# Minibinder variants against a Methanobrevibacter MarR family regulator

The target was a MarR family transcriptional regulator from Methanobrevibacter.

Target sequence: MKFKSITELPNKELKNTPFEFIILKLSDICIVALNKQFKDLDITLNQANFLIVINTEKSIPQSYISQLLNIHGGSVTKALKRLENKNLVEIFPDPKNKSKNIVKITEKGKEVTKEFVKIINQIEDEIFSEYTNEEKEKLKVTLRELSKKYYELNP

Starting minibinder: MSSGSSIFLELTFLALFFKAAFDVAAEAASQGLSEEEARKELRRRLERIEKFVELPEKVFKEVKEEEQ

The predicted pose of the binder on its target:
């Protein structure tokens, strides 16, 4: 028996679908769409996530990336090496502890990170083209408020 | 009032909160975690996700300001 995509369900069946499942499936669909667009940048969505984190902090310990993204340290090392080979980041041994690394974003890495954000915004504009700017802003606020309520209810 | 985030960003963060709850529930069932242990682990994961939400907002805001 074949599972239907949530986008193929009639609106009547949507009432019986848990809200959490709708959100999780929509997020997966967005991730797939983003990965298709990121092919032209020759990096994956996972690598884009590393760049966004590193761009925000400018220079961070490699272990911070592992903790923040909940990814095994060996996998982080491998992903960062691929970014270094593309000149998007620089990796330095920590002077106080040579078994640890410090990661810096390069100027090229900053520009690639901005390109990711522009692609995300372009896809969003296409998907939500029938929505006004006010409707889109209200949706963003509503999603943020739901995230905060979910966090507060799970103390 | 305009925010610096995108709909994709907000959707992804809400999905991450829900996924954390499902993952912790699965671990509690398989490892025999107490309700208190599971609740503590969930709070820890939600705190990480909350900090992660704040980081990309700066980049989205910078790009939006440059396009104007």
């Amino acid at each position: 028996m074949k599972f239907k995509s949530i986008t193929e369900l009639p609106n009547k069946e949507l009432k019986n679908t848990p809200f959490e499942f709708i959100i999780l499936k929509l997020s997966d669909i967005c991730i797939v769409a983003l990965n298709k667009q990121f092919k032209d940048l020759d990096i994956t969505l996972n690598q884009a996530n590393f760049l966004i984190v590193i761009n925000t902090e400018k220079s961070i310990p490699q272990s911070y990336i592992s903790q923040l993204l909940n990814i095994h340290g060996g996998s982080v090392t491998k992903a960062l090496k691929r970014l270094e080979n593309k000149n998007l980041v620089e990796i330095f041994p920590d002077p106080k502890n040579k078994s640890k690394n410090i990661v810096k974003i390069t100027e090229k890495g900053k520009e690639v990170t901005k390109e990711f954000v522009k692609i995300i915004n372009q896809i969003e504009d296409e998907i939500f083209s029938e929505y006004t700017n006010e409707e889109k802003e209200k949706l963003k606020v509503t999603l943020r408020e739901l995230s905060k309520k979910y966090y507060e209810l799970n103390p | 009032m305009s925010s610096g985030s995108s709909i994709f960003l907000e959707l992804t963060f809400l999905a991450l909160f829900f996924k954390a709850a499902f993952d912790v529930a699965a671990e509690a069932a398989s490892q025999g975690l107490s309700e208190e242990e599971a609740r503590k682990e969930l709070r820890r994961r939600l705190e990480r996700i909350e900090k992660f939400v704040e980081l990309p907002e700066k980049v989205f805001k910078e790009v939006k300001e440059e396009e104007q």

All structures and binding outcomes described here were computed, and none was measured in an assay.

## Hydrophobic contacts along both helices

According to the structural model, P56W greatly increased binding. In the binder's second helix, Pro56 had touched only target Ile52. Tryptophan reached target Leu45, Ala48, Asn49, Ile52, Val117 and Ile120 and hydrogen-bonded to Asn49. Its large ring probably filled a mostly hydrophobic pocket, and removing proline may also have steadied the helix. This variant became the current lead.

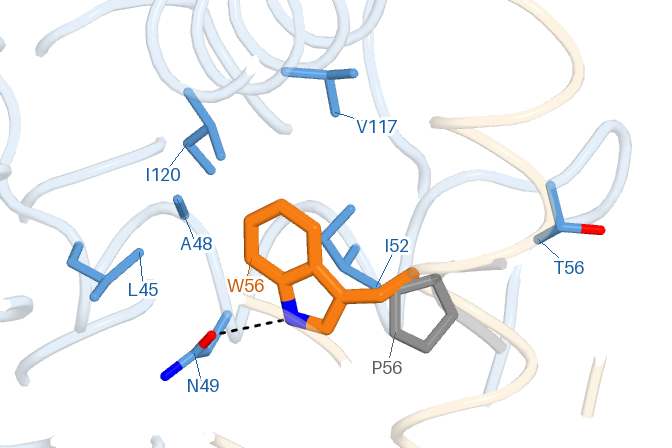
P56W, with the old side chain in gray, the new one in orange, and target residues including Leu45, Asn49, Ile52 and Ile120 in blue. Throughout, dashed lines are the polar contacts of just the one model drawn; only those that persist from model to model count as bonds in the text.

For I7V with F22Y, both in the first helix, predicted binding held steady, and the lead was kept. Valine preserved isoleucine's contacts, including target Phe128 and Leu139, suggesting that a smaller branched side chain sufficed. Tyr22 lost the packing against target Glu20, Phe21 and Leu24.

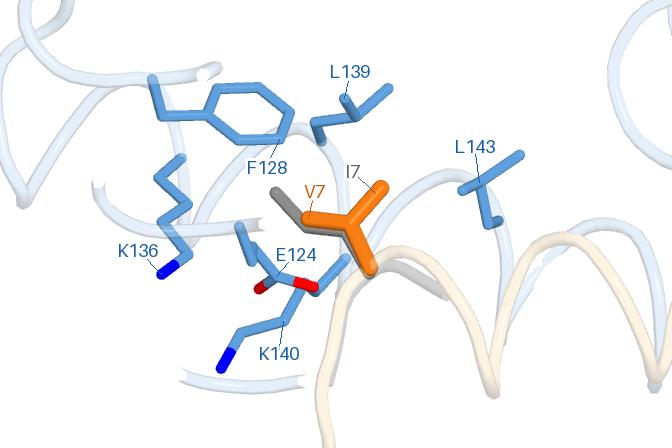
I7V beside target Glu124, Phe128 and Leu139.

Benchmarked against the current lead, the S3Q and F52V variant ranked about equally for predicted binding and was set aside. Binder loop position 3 had little contact in either form. Val52 gave up target Asn49 and Val53, kept Leu69 and added Leu68, retaining hydrophobic partners.

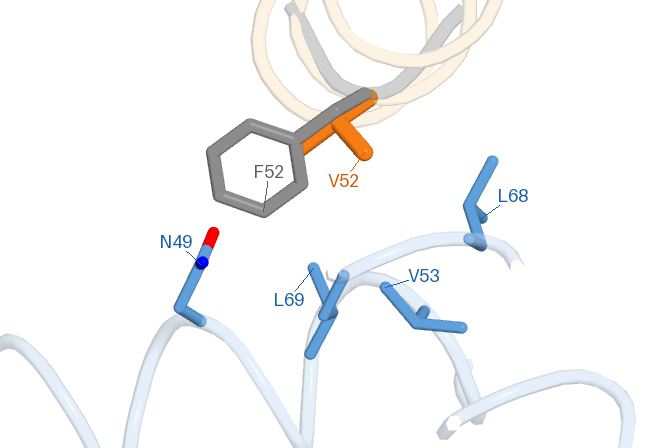
F52V beside target Asn49, Val53, Leu68 and Leu69.

The R43L and L55M mutations, in the second helix, spared predicted affinity. Leu43 rested on target Pro155, while the longer Met55 extended from target Val53 to Thr56, Tyr64 and Leu68. The extra packing brought no evident benefit, and neither mutation was retained.

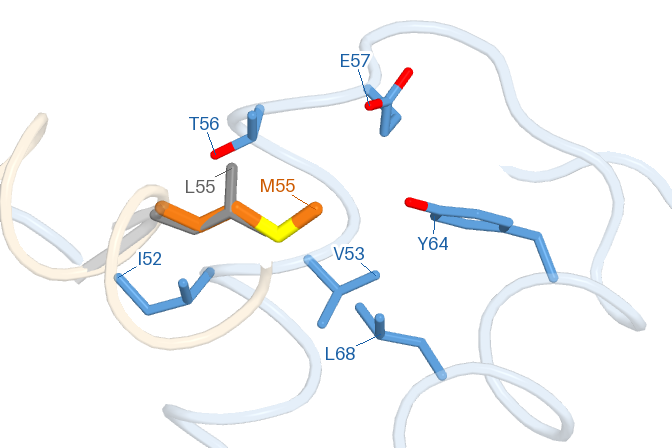
L55M beside target Val53, Thr56, Tyr64 and Leu68.

Against the current lead, R43P with L55S was predicted to leave binding essentially unchanged. Pro43, like arginine, only grazed the target's C-terminus, and Ser55 touched target Ile52 instead of Val53. The pair was dropped, but tolerance of such different residues suggested that neither position contributed much.

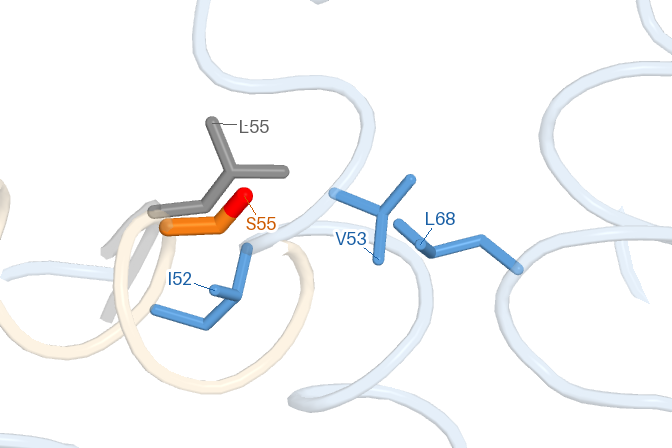
L55S beside target Ile52, Val53 and Leu68.

## Polar contacts and the surface around target Tyr150

In the model, F13R with R48N increased binding, and this variant became the current lead. In the second helix, Arg48 had lain against target Gln67 and Leu68. Asn48 kept the Leu68 contact and hydrogen-bonded to the Gln67 backbone. Arg13 retained phenylalanine's contact with target Ser147, although it brought a like charge near target Arg144, and binder Phe17 regained contact with Ser147. The new hydrogen bond may have helped, but neither mutation was examined alone.

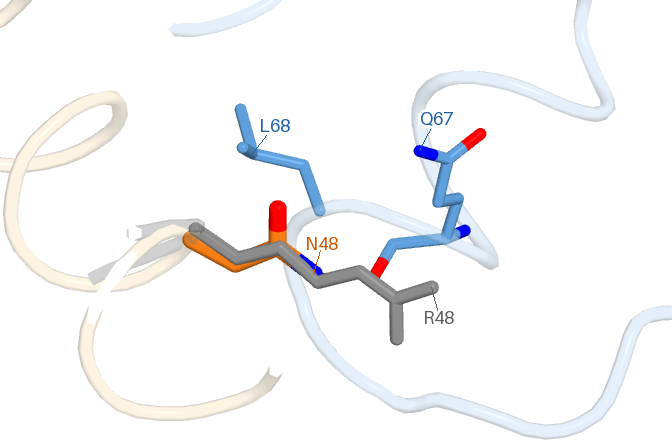
R48N beside target Gln67 and Leu68.

When F22Y was combined with V59E, computed binding held and the lead stayed in place. Tyr22 replaced packing on target Glu20 with a hydrogen bond. Glu59 kept valine's contacts with target Ile52 and Val117 and hydrogen-bonded to Asn55 and Thr113. The cost of removing water from these polar groups may have offset their new bonds.

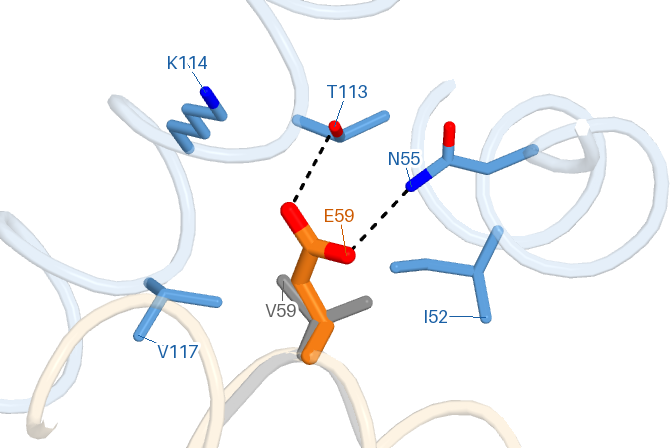
V59E beside target Ile52, Asn55, Thr113 and Val117.

The L14Y and F18N variant ranked level with the current lead for predicted binding and was not adopted. In the first helix, Tyr14 lost target Phe19 but added Glu20, Leu24 and Tyr150, whereas Asn18 kept only Leu24 and Tyr150 from phenylalanine's broad patch. Both hydrogen-bonded to Tyr150. The larger residue possibly compensated for its smaller neighbor.

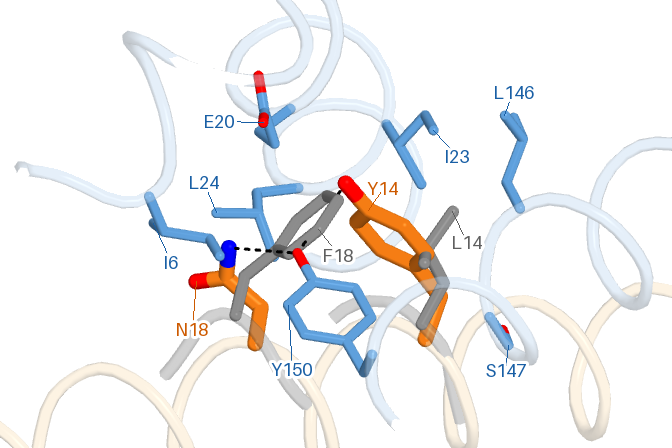
L14Y and F18N beside target Glu20, Ile23, Leu24 and Tyr150.

The M1S mutation left modelled affinity about the same and was not kept. In the binder's N-terminal loop, methionine had contacted target Val141, while serine merely brushed Arg144. That hydrophobic contact therefore appeared dispensable.

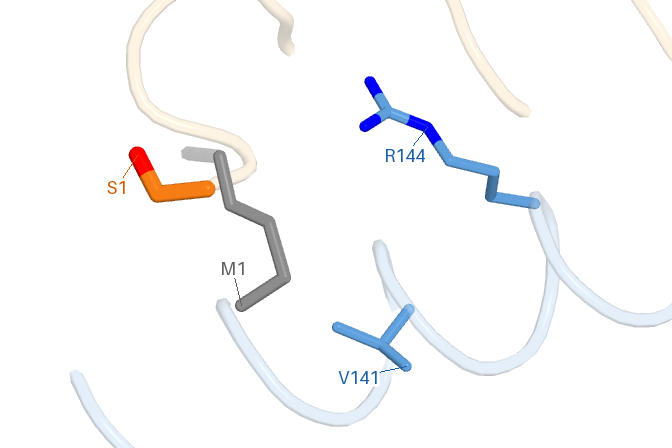
M1S beside target Val141 and Arg144.

A21R was predicted to bind about as well as the current lead. In the first helix, Ala21 had scarcely reached target Tyr150. Arginine lay against target Leu153 and hydrogen-bonded to the backbones of both residues. Binder Phe17 lost its Tyr150 contact amid nearby shifts, which may have cancelled any gain. The lead was unchanged.

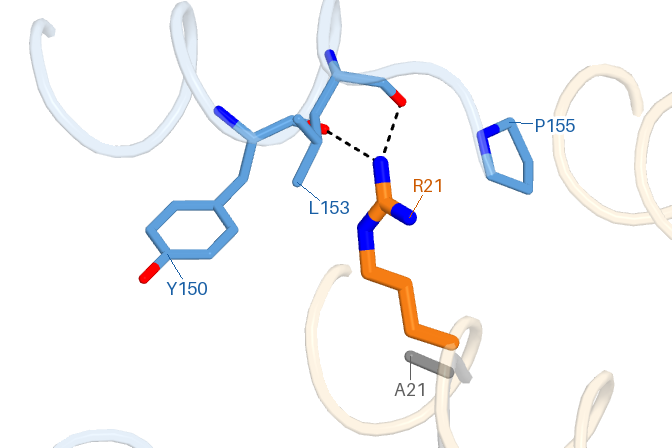
A21R beside target Tyr150, Leu153 and Pro155.

According to the model, F18R with V63Q left binding unaffected, and the pair was set aside. Arg18 formed a salt bridge with target Glu20 but lost Phe19 and Ile23, apparently trading hydrophobic burial for charge pairing. In the second helix, Gln63 kept target Val117 and released Lys114 and Lys118.

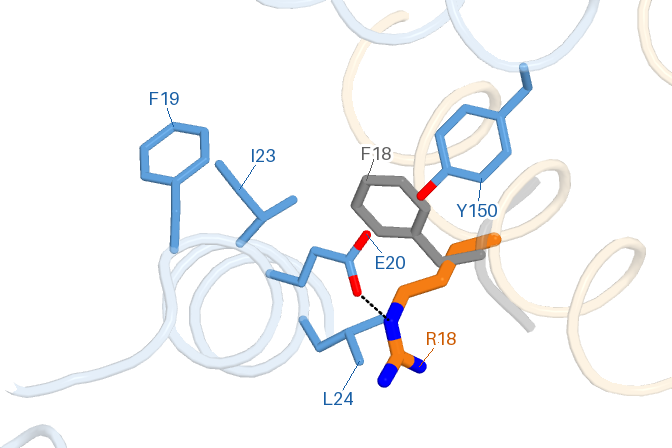
F18R beside target Phe19, Glu20, Ile23 and Tyr150.

With K19R and L42E, predicted binding also held. Arg19 settled against target Leu24, which lysine had only skimmed, and Glu42 exchanged leucine's contact with target Asn154 for a hydrogen bond to Tyr150. These seemed minor exchanges, and neither was carried forward.

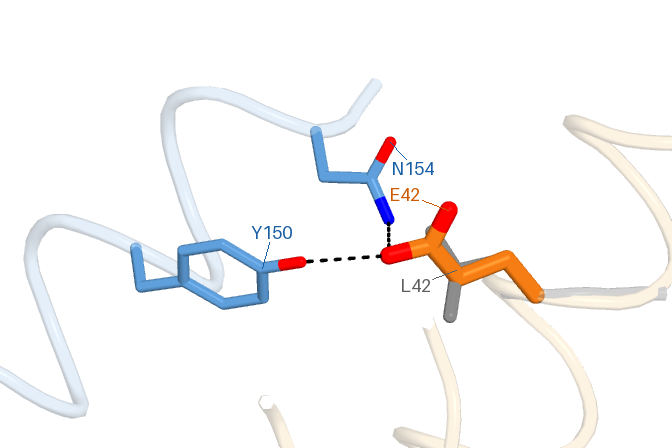
L42E beside target Tyr150 and Asn154.

## Contacts with the target's N- and C-terminal regions

Compared with the current lead, the L11R and L46P variant ranked far lower for predicted binding and was rejected. Leu11 had nestled against target Ile23 and Leu26, and Leu46 against target Tyr151. The variant could not be placed reliably on the target, so its contacts were unknown. A charge in a hydrophobic site, a proline disrupting the second helix, or both could have been responsible.

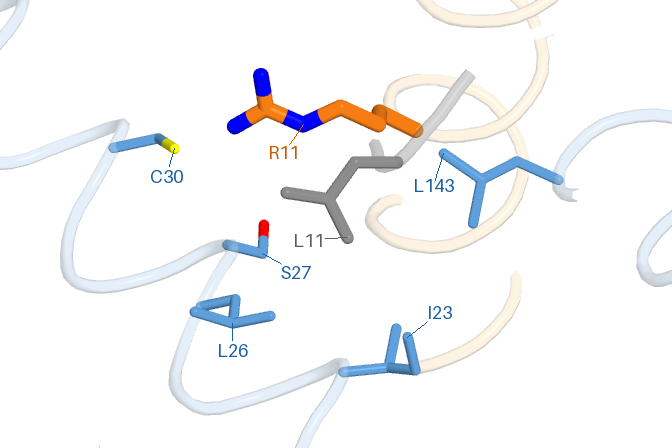
L11R, overlaid on the current lead's pose, beside target Ile23, Leu26 and Leu143.

The F18I and A21R mutations boosted predicted affinity, making this variant the current lead. Ile18 lost target Phe19 but kept Glu20, Ile23, Leu24 and Tyr150. Arg21, reaching farther than alanine, contacted target Tyr150 and Leu153 and hydrogen-bonded to the Leu153 backbone. Binder Leu14 gained contact with Tyr150 and a backbone hydrogen bond to target Ser147. Because A21R alone had been neutral, the gain apparently required F18I, either by itself or together with Arg21. A smaller but still hydrophobic residue may have let the first helix seat more closely.

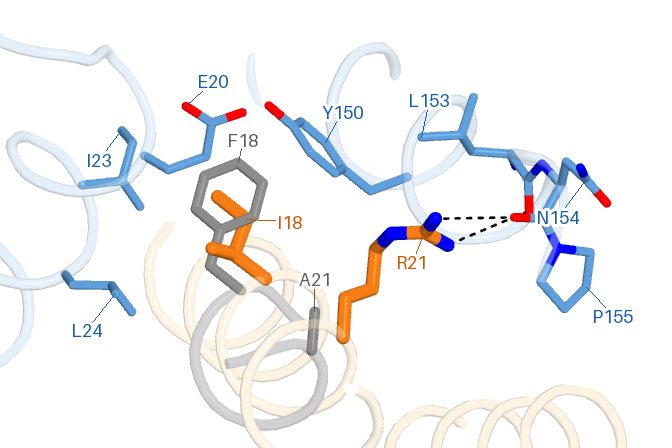
F18I and A21R beside target Ile23, Leu24, Tyr150 and Leu153.

## Flanking positions on the two helices

Against the current lead, F60M with E62K was predicted to make little difference to binding, and the pair was dropped. Near the end of the second helix, Met60 kept target Val117 but lost the ring's contacts with Ile120 and Asn121. Glu62 had only grazed target Lys114 and Lys62 made no lasting contact, which may explain why the charge reversal was tolerated.

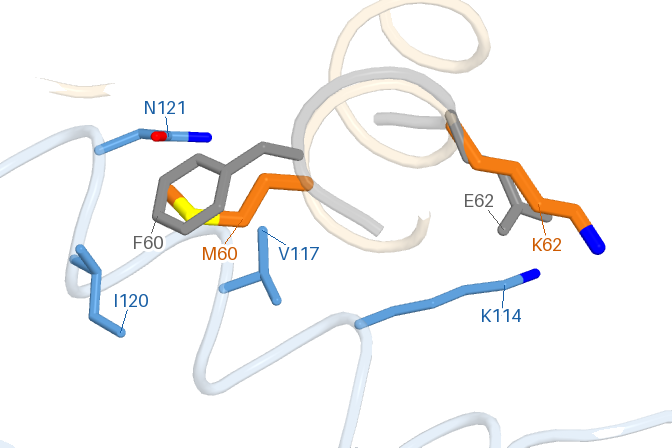
F60M and E62K beside target Lys114, Val117, Ile120 and Asn121.

The model indicated that R39Y with L42A left binding unaffected, so the lead stood. Tyr39 lay against target Pro155 as arginine had, while the short Ala42 lost leucine's contact with it. Packing from position 42 onto this terminal residue thus seemed to matter little.

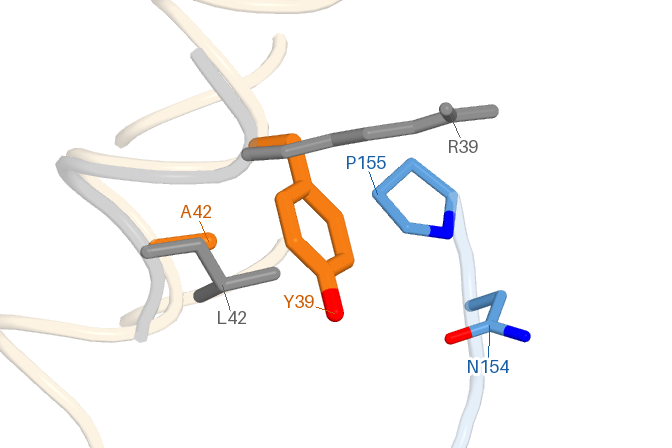
R39Y and L42A beside target Asn154 and Pro155.

For F22N with F52I, computed binding held, and neither mutation was retained. Asn22 traded packing on target Glu20, Phe21 and Leu24 for a hydrogen bond to Asn16, and binder Arg21 formed a salt bridge with Glu20. Ile52 kept target Leu68 and Leu69 but lost Asn49 and Val53, much as valine had. Neither aromatic ring appeared essential.

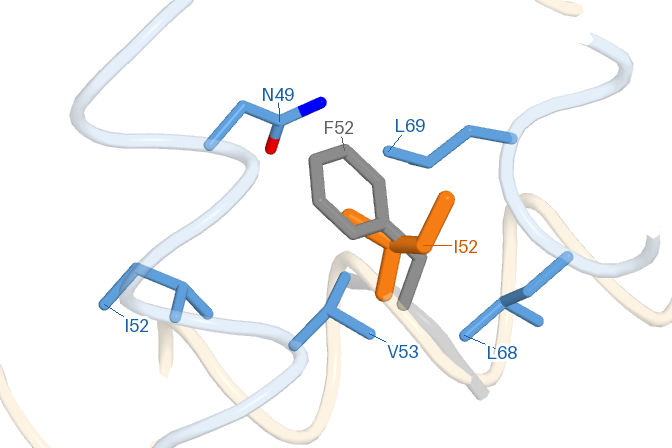
F52I beside target Asn49, Val53, Leu68 and Leu69.

## The whole interface

The best design carried P56W, F13R, R48N, F18I and A21R, and ranked far above the start for predicted binding.

Final sequence: MSSGSSIFLELTRLALFIKARFDVAAEAASQGLSEEEARKELRRRLENIEKFVELWEKVFKEVKEEEQ

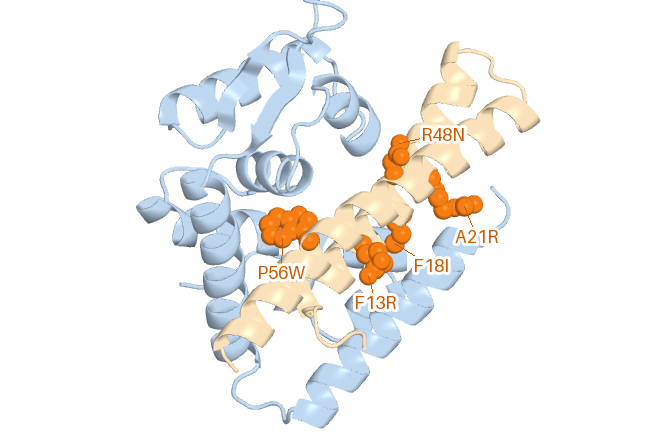
The final complex, with the target in pale blue, the binder in pale orange and side chains that differ from the start as orange spheres.

The predictions most clearly favored tryptophan at binder position 56, filling the pocket around target Leu45, Ile52 and Ile120 and hydrogen-bonding to Asn49. On the first helix, Ile7, Phe8, Leu11, Leu14 and Ile18 supplied a hydrophobic face, although Phe8 was never varied. Two pairs were also favored: isoleucine at 18 with arginine at 21, and arginine at 13 with asparagine at 48. Each included a polar side chain that bonded to the target's backbone.

Binder positions 22, 42, 43 and 55 accepted varied chemistry, and position 52 accepted smaller hydrophobic residues. Extra contacts or hydrogen bonds often brought no predicted gain. The predictions argued strongly against combining a charge at position 11 with proline at 46, so keeping leucine at both was the cautious choice.